# Swapping side chains on a minibinder for a clostridial cupin domain protein

The target is a cupin domain protein from Clostridia.

Target sequence: MKISFDTIAESAIENFKGGEGTFHVHMFQDMNNKIMRGRLVPGSSIGTHMHETNSEIIYVLSGVGTMEYEDTKEKLYPGDCHYCPQGATHSLSNEGSEDLIFFAVVPEHEH

Starting binder: GLTSEERVREIVRRLMGLPAEELVRAMAELTERKAREELTEEEEQALQDVFVMADYKYEHDPEFRRLYRRYLREPIAEMPRAEEERQRRQ

All structures and binding effects described here are predicted by computer, and none has been measured at the bench.

## Q45A/E59L

Carrying Q45A/E59L, the binder is predicted to be far weaker than the starting sequence, which remains the working design. Binder Gln45 normally hydrogen-bonds to the backbone of target Glu10, while binder Glu59 only grazes the target around His51. Alanine cannot make that bond, and leucine brings a greasy group to a largely polar patch. The mutant has no reliable docked structure, and either swap could be responsible.

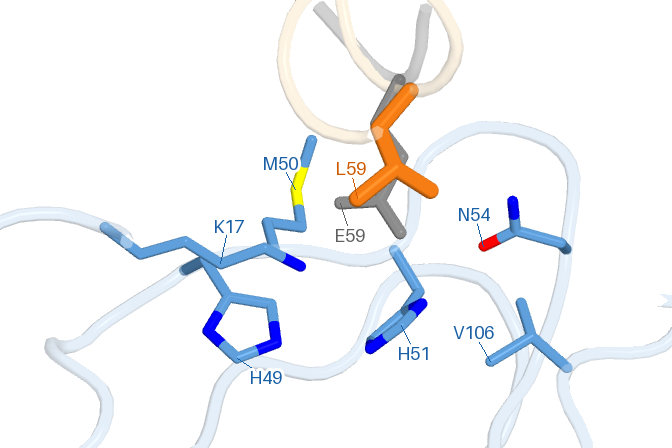
E59L near target Lys17, His49 and His51, with the old side chain gray, the new one orange and target residues blue. Here and below, any dashes link polar atoms that lie close in one sampled model; the text follows the consensus of the predictions, so the two can differ.

## D55Y/R65K

Next is D55Y/R65K, and predicted affinity worsens sharply. In the working design, Asp55 forms salt bridges with target Lys17 and Lys34, and binder Arg65 rests against target Thr53. Tyrosine removes a charge and may crowd the lysines, though the change at 65 could also matter. No convincing complex emerges, and both swaps are dropped.

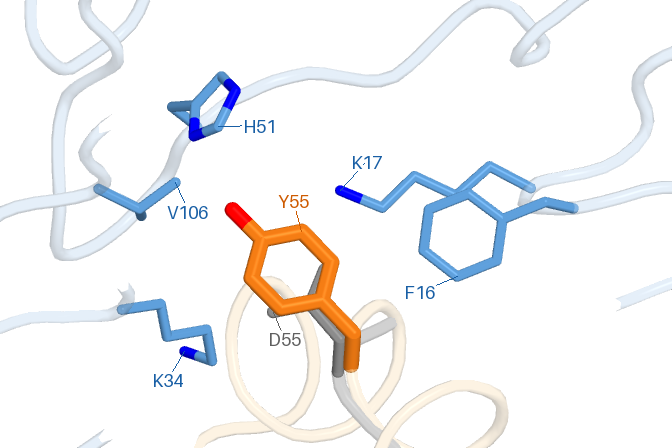
D55Y overlaid on the earlier pose, near target Phe16, Lys17 and Lys34.

## D49T/R65G

With D49T/R65G, modelled binding weakens greatly. Binder Asp49 hydrogen-bonds to target Ser11, which threonine may not reach. Glycine removes the side chain that meets target Thr53 and tends to loosen helices. The mutant cannot be placed with confidence, so these explanations remain guesses.

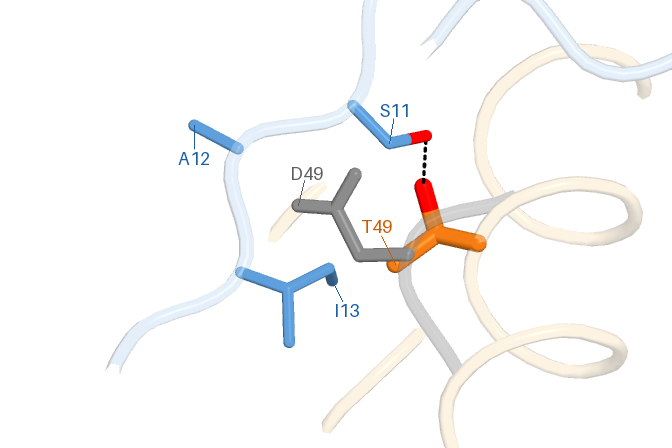
D49T beside target Ser11, Ala12 and Ile13.

## R65A/R73M

For R65A/R73M, computed affinity is diminished relative to the working design. Binder Ala65 no longer reaches target Thr53. Binder Met73 still lies against target Met31 but lacks arginine's hydrogen bond to that residue's backbone. New contacts from binder Tyr58 to target Thr53 and binder Glu59 to target His49 apparently fail to compensate, and the starting sequence stays.

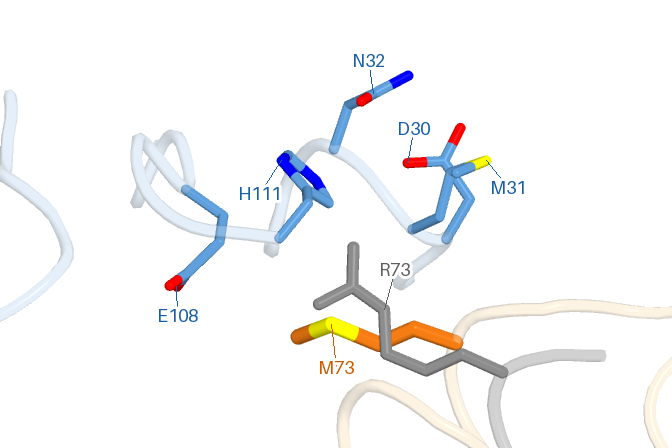
R73M near target Asp30, Met31 and Asn32.

## Y56A/Y58E

Predicted engagement of the target intensifies in the Y56A/Y58E mutant, which becomes the working design. Binder Ala56 touches target Lys17, as the tyrosine does. At 58, a ring lying against target Glu108 gives way to a glutamate that forms a salt bridge with target Lys34, despite Glu108's like charge nearby.

The binder also shifts, bringing its Val52, Asp55 and Glu59 against target Ser11, Phe16 and Lys17, respectively. The gain may come from the new charge pair, from better seating without two bulky rings, or from both.

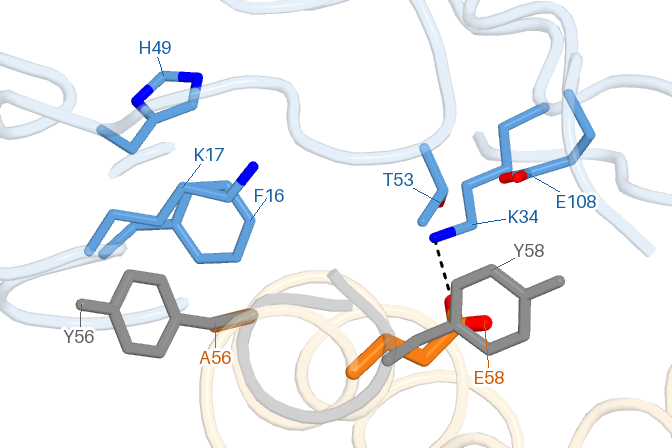
Y56A/Y58E among target Phe16, Lys17, Lys34 and Glu108.

## D49M/R73Y

The computed binding outlook for D49M/R73Y is strongly negative. Methionine is a poor substitute for binder Asp49 as a hydrogen-bond partner of target Ser11. In the working design, Arg73 bonds to the backbone of target Asp30 and Met31 and forms a salt bridge with target Glu108, which uncharged tyrosine cannot do. Either loss might explain why no dependable pose appears.

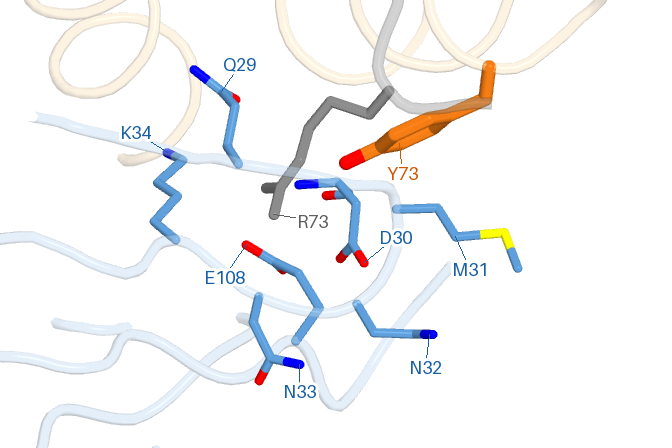
R73Y superimposed on the earlier pose, near target Asp30, Met31 and Glu108.

## Y68V/R69E

Carrying Y68V/R69E, the binder is expected to be much weaker than the working design. Valine lacks the hydroxyl available to binder Tyr68 for its hydrogen bond with target Gln29. Binder Arg69 pairs with target Glu108 and hydrogen-bonds to target Thr53 and the Glu110 backbone. Reversing its charge probably causes repulsion from this acidic loop, although the mutant's placement is too uncertain to show it.

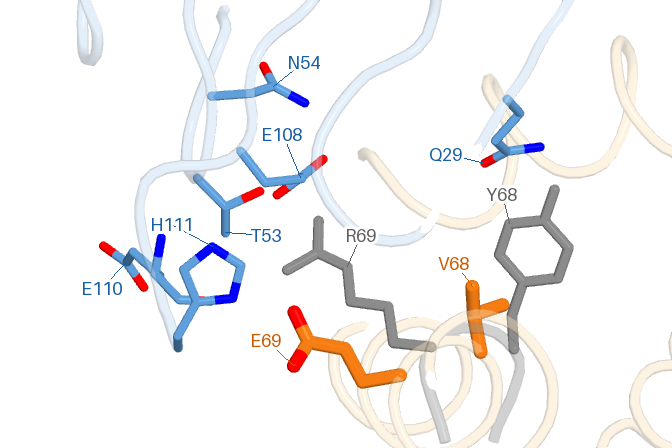
Y68V/R69E with target Gln29, Thr53, Glu108 and Glu110.

## F51Q

Next is F51Q, and predicted affinity improves greatly. Binder Phe51 only brushes target Gln29, and glutamine makes similarly faint contact with target Met27 and Gln29. Elsewhere, binder Leu72 gains contact with target Met31, while binder Asp55 leaves target Phe16 and binder Arg73 loses its bonds to the target backbone.

These contacts do not explain so large a gain. A polar amide may simply suit this spot better than a poorly buried ring. The swap joins the working design.

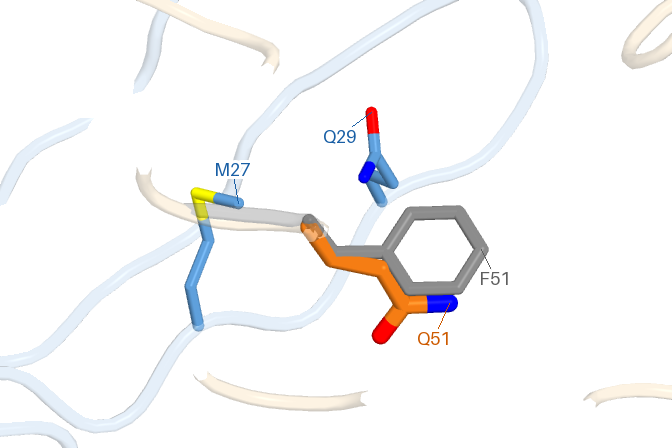
F51Q beside target Met27 and Gln29.

## D55V/L72M

With D55V/L72M, predicted binding weakens. Binder position 55 trades salt bridges with target Lys17 and Lys34 for packing against target Phe16, Met27 and Lys34. Binder Met72 spreads across target Gln29, Asp30 and Met31, where leucine meets only Met31. The added packing may not repay the lost charge pairs, especially as binder Glu58 now approaches the like charge of target Glu108. The pair is set aside.

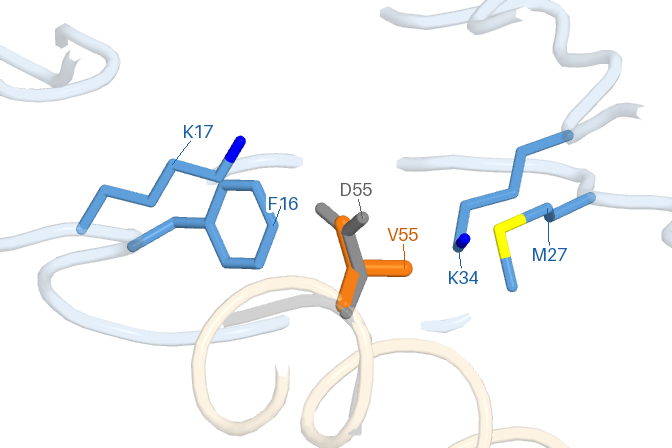
D55V among target Phe16, Lys17, Met27 and Lys34.

## D55V/P80V

For D55V/P80V, computed affinity is improved over the working design, and both swaps carry forward. Binder Val55 makes the same trade as before. Binder Pro80 has no lasting target contact, whereas valine settles against target Phe28 and Asp30. Binder Glu83 and Gln87 now reach target Met1 and the Lys2 backbone, and binder Arg65 gains packing with target Thr53.

Removing proline may let the fourth helix lie along more of the target. Since this mutant and the previous one share Val55, their opposite outcomes point to the accompanying swaps.

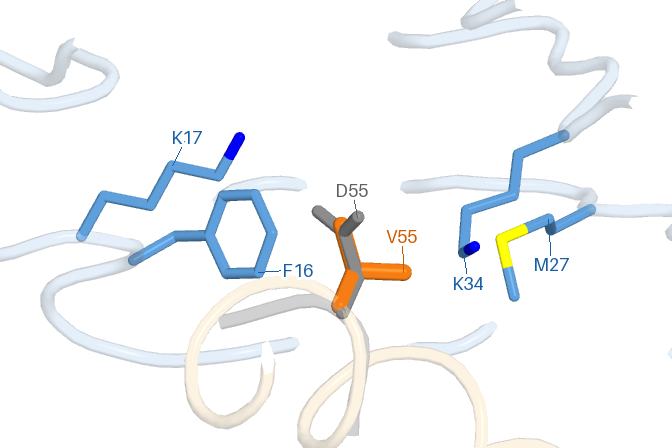
D55V with target Phe16, Lys17, Met27 and Lys34 around it.

## E10A/E83Y

Modelled engagement of the target persists about unchanged with E10A/E83Y. Binder position 10, in the first helix, has no stable target contact with either side chain. Binder Tyr83 exchanges glutamate's contact with target Met1 for packing against target Phe28 and hydrogen bonds to target Thr7 and the Ser4 backbone. The richer contacts bring no evident benefit, and neither swap is kept.

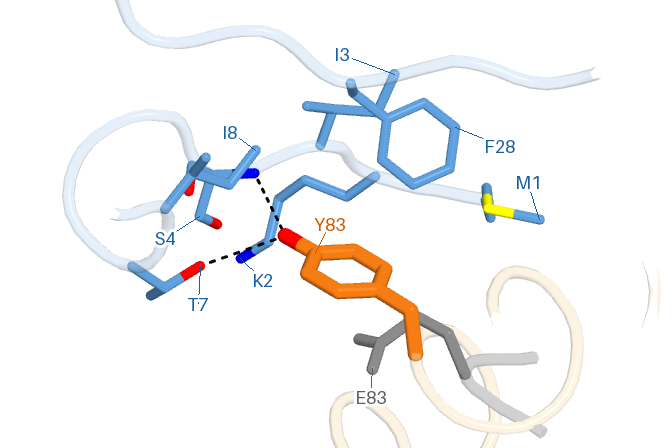
E83Y near target Met1, Ser4, Thr7 and Phe28.

## E44A/R69F

The predicted binding outlook for E44A/R69F is strongly negative. Binder position 44 makes no persistent contact before or after. Binder Phe69 lies against target Met31, Glu108 and His111 but loses arginine's salt bridge and hydrogen bonds. Binder Arg65 switches its salt bridge from target Glu52 to Glu108, apparently without repairing the damage. Losing the polar network at 69 is the likelier cause.

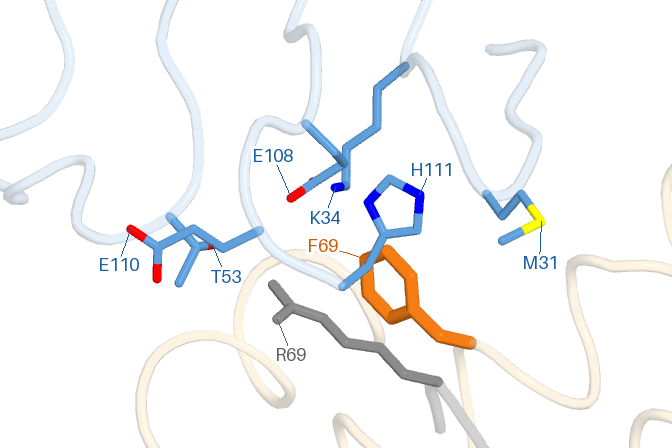
R69F among target Met31, Thr53, Glu108 and His111.

## L72M/E83Y

Carrying L72M/E83Y, the binder is predicted to be about as strong as the working design, which stays. Leucine and methionine at binder position 72 both merely skim target Met31. Binder Tyr83 again leaves target Met1 for Phe28 and the Ser4 backbone, and binder Tyr68 gains contact with target Met31. In this setting, methionine at 72 seems tolerated.

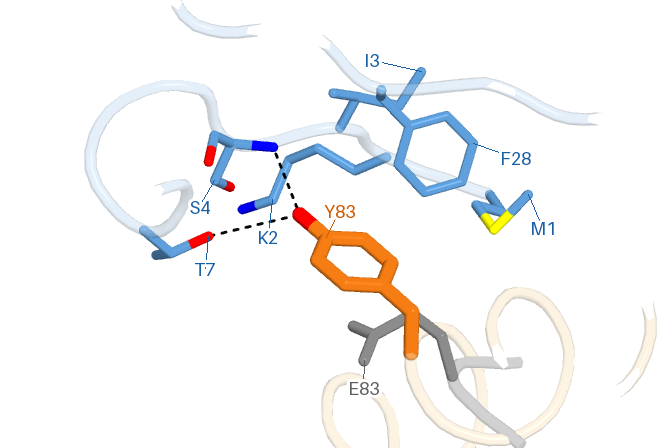
E83Y beside target Met1, Ser4 and Phe28.

## E41P/E83Y

Next is E41P/E83Y, and computed affinity is maintained. Neither residue at binder position 41 holds a target contact, and proline may be tolerated because it sits early in the third helix. Binder Tyr83 keeps target Met1 while adding Phe28 and the Ser4 backbone, but binder Gln87 loses its bond to target Lys2. The working design is unchanged.

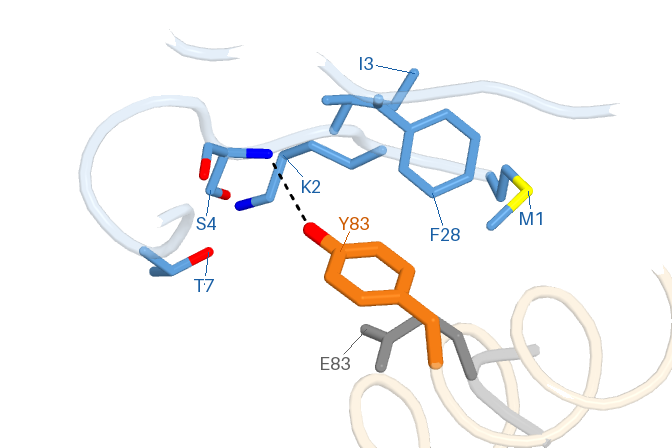
E83Y with target Met1, Lys2, Ser4 and Phe28.

## Q45Y/V52Q

With Q45Y/V52Q, predicted binding weakens severely. Binder Val52 nestles among target Ser11, Ile13, Phe16, Val25 and Met27, a mostly hydrophobic patch where a longer, polar glutamine probably fits badly. Tyrosine at binder position 45 may also disrupt the bond to the backbone of target Glu10. No trustworthy complex forms, and the two effects cannot be separated.

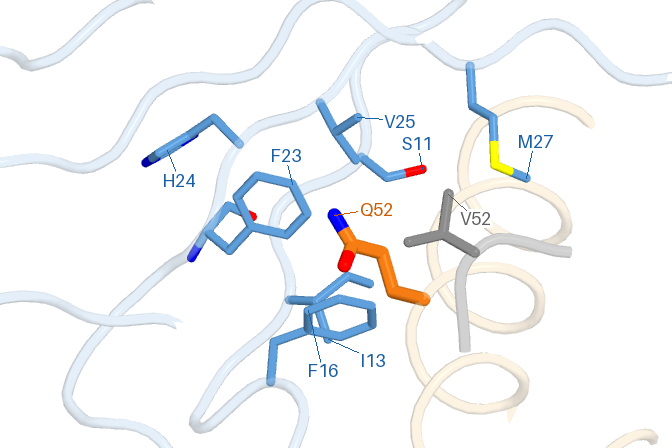
V52Q overlaid on the earlier pose, among target Ile13, Phe16, Val25 and Met27.

## E83Y

For E83Y alone, modelled affinity is retained at about the working design's level. The tyrosine preserves contact with target Met1, adds packing against target Phe28 and hydrogen-bonds to the target's Ser4 backbone. This isolates what the paired mutants suggest: extra contacts at this edge need not improve the prediction. The binder keeps Glu83.

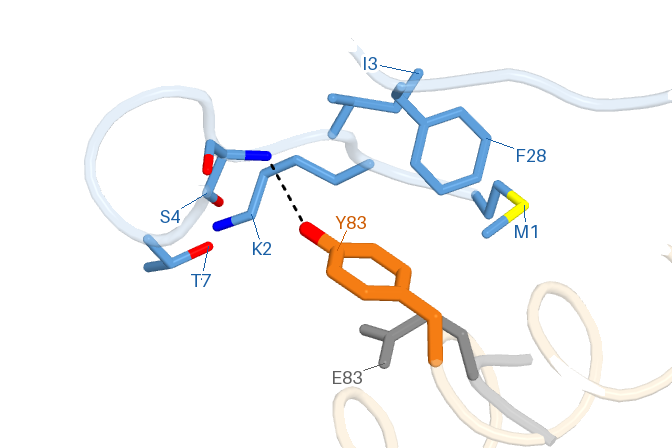
E83Y near target Met1, Ser4 and Phe28.

## T31S

Predicted engagement of the target wanes with T31S, so threonine stays. Binder position 31 lies in the second helix, and neither side chain has a stable target contact, so the interface offers no explanation. Threonine's extra methyl group might help support the binder's own fold.

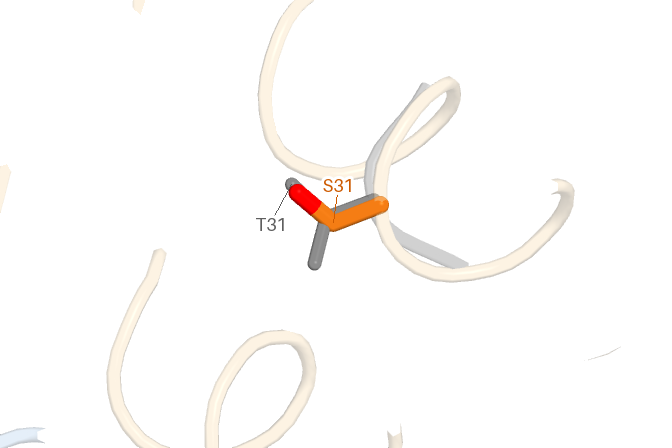
T31S, with no target residue close enough to be drawn.

## E42D/V55D

The computed binding outlook for E42D/V55D is strongly negative. Binder position 42 has no lasting contact in either form. Binder Asp55 regains salt bridges with target Lys17 and Lys34 but gives up valine's packing against target Phe16 and Met27. Farther away, binder Glu83 and Gln87 release the target's N-terminus. This suggests that the working design now prefers valine at 55, though a cost from E42D cannot be excluded.

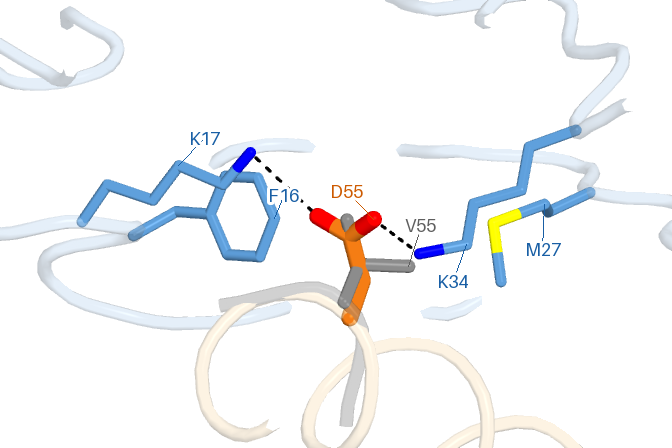
V55D among target Phe16, Lys17, Met27 and Lys34.

## Q48W/R69Y

Carrying Q48W/R69Y, the binder is expected to be far weaker than the working design. Binder Trp48 keeps contact with target Ala9 and adds Ile8 and Ser11, but loses glutamine's hydrogen bond to the target's Met27 backbone. Binder Tyr69 hydrogen-bonds to target Lys34, yet forfeits the salt bridge to target Glu108 and the bonds to Thr53 and Glu110. As with phenylalanine, a ring seems a poor replacement for this arginine, though both swaps may contribute.

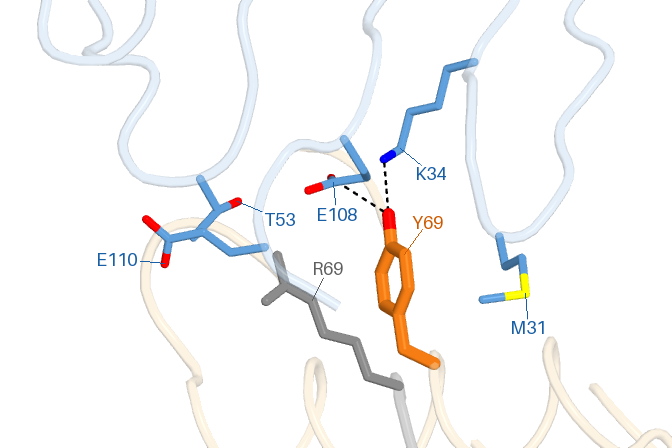
R69Y near target Lys34, Thr53, Glu108 and Glu110.

## F51Q/D55V/Y56A/Y58E/P80V

The best design overall carries these swaps and is predicted, with a confidently modelled interface, to bind far better than the start.

Final sequence: GLTSEERVREIVRRLMGLPAEELVRAMAELTERKAREELTEEEEQALQDVQVMAVAKEEHDPEFRRLYRRYLREPIAEMVRAEEERQRRQ

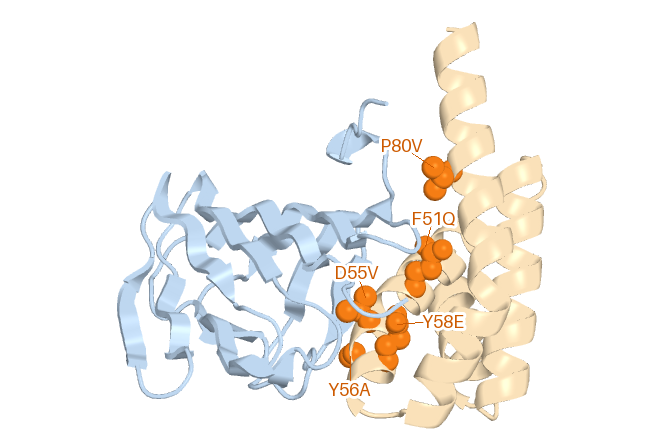
The whole final complex, with the target pale blue, the binder pale orange and side chains that differ from the start as orange spheres.

## What this target wants from a binder

The binder's third and fourth helices carry the interface. On the third, the predictions favor compact hydrophobic side chains at 52 and 55, facing target Phe16 and Met27, although valine at 55 brings a gain only alongside P80V. Around them, they favor keeping the hydrogen bonds of binder Gln45, Gln48 and Asp49, and combining a small residue at 56 with a glutamate at 58 that reaches target Lys34. Glutamine at 51 is the only gain traced to a single swap.

On the fourth helix, the predictions favor arginine at 69, facing target Thr53, Glu108 and Glu110, with binder Arg65, Tyr68 and Arg73 retained around it. Valine at 80 extends the interface to target Phe28, while position 83 accepts glutamate or tyrosine.

Most warnings come from paired swaps, so they are tentative. The predictions disfavor aromatic or acidic residues at binder position 69, a longer polar residue at 52, a bulky ring at 55 and the removal of established hydrogen bonds at 45, 48 and 49. They also favor leaving binder Thr31 alone, since even a small change away from the target can carry a cost.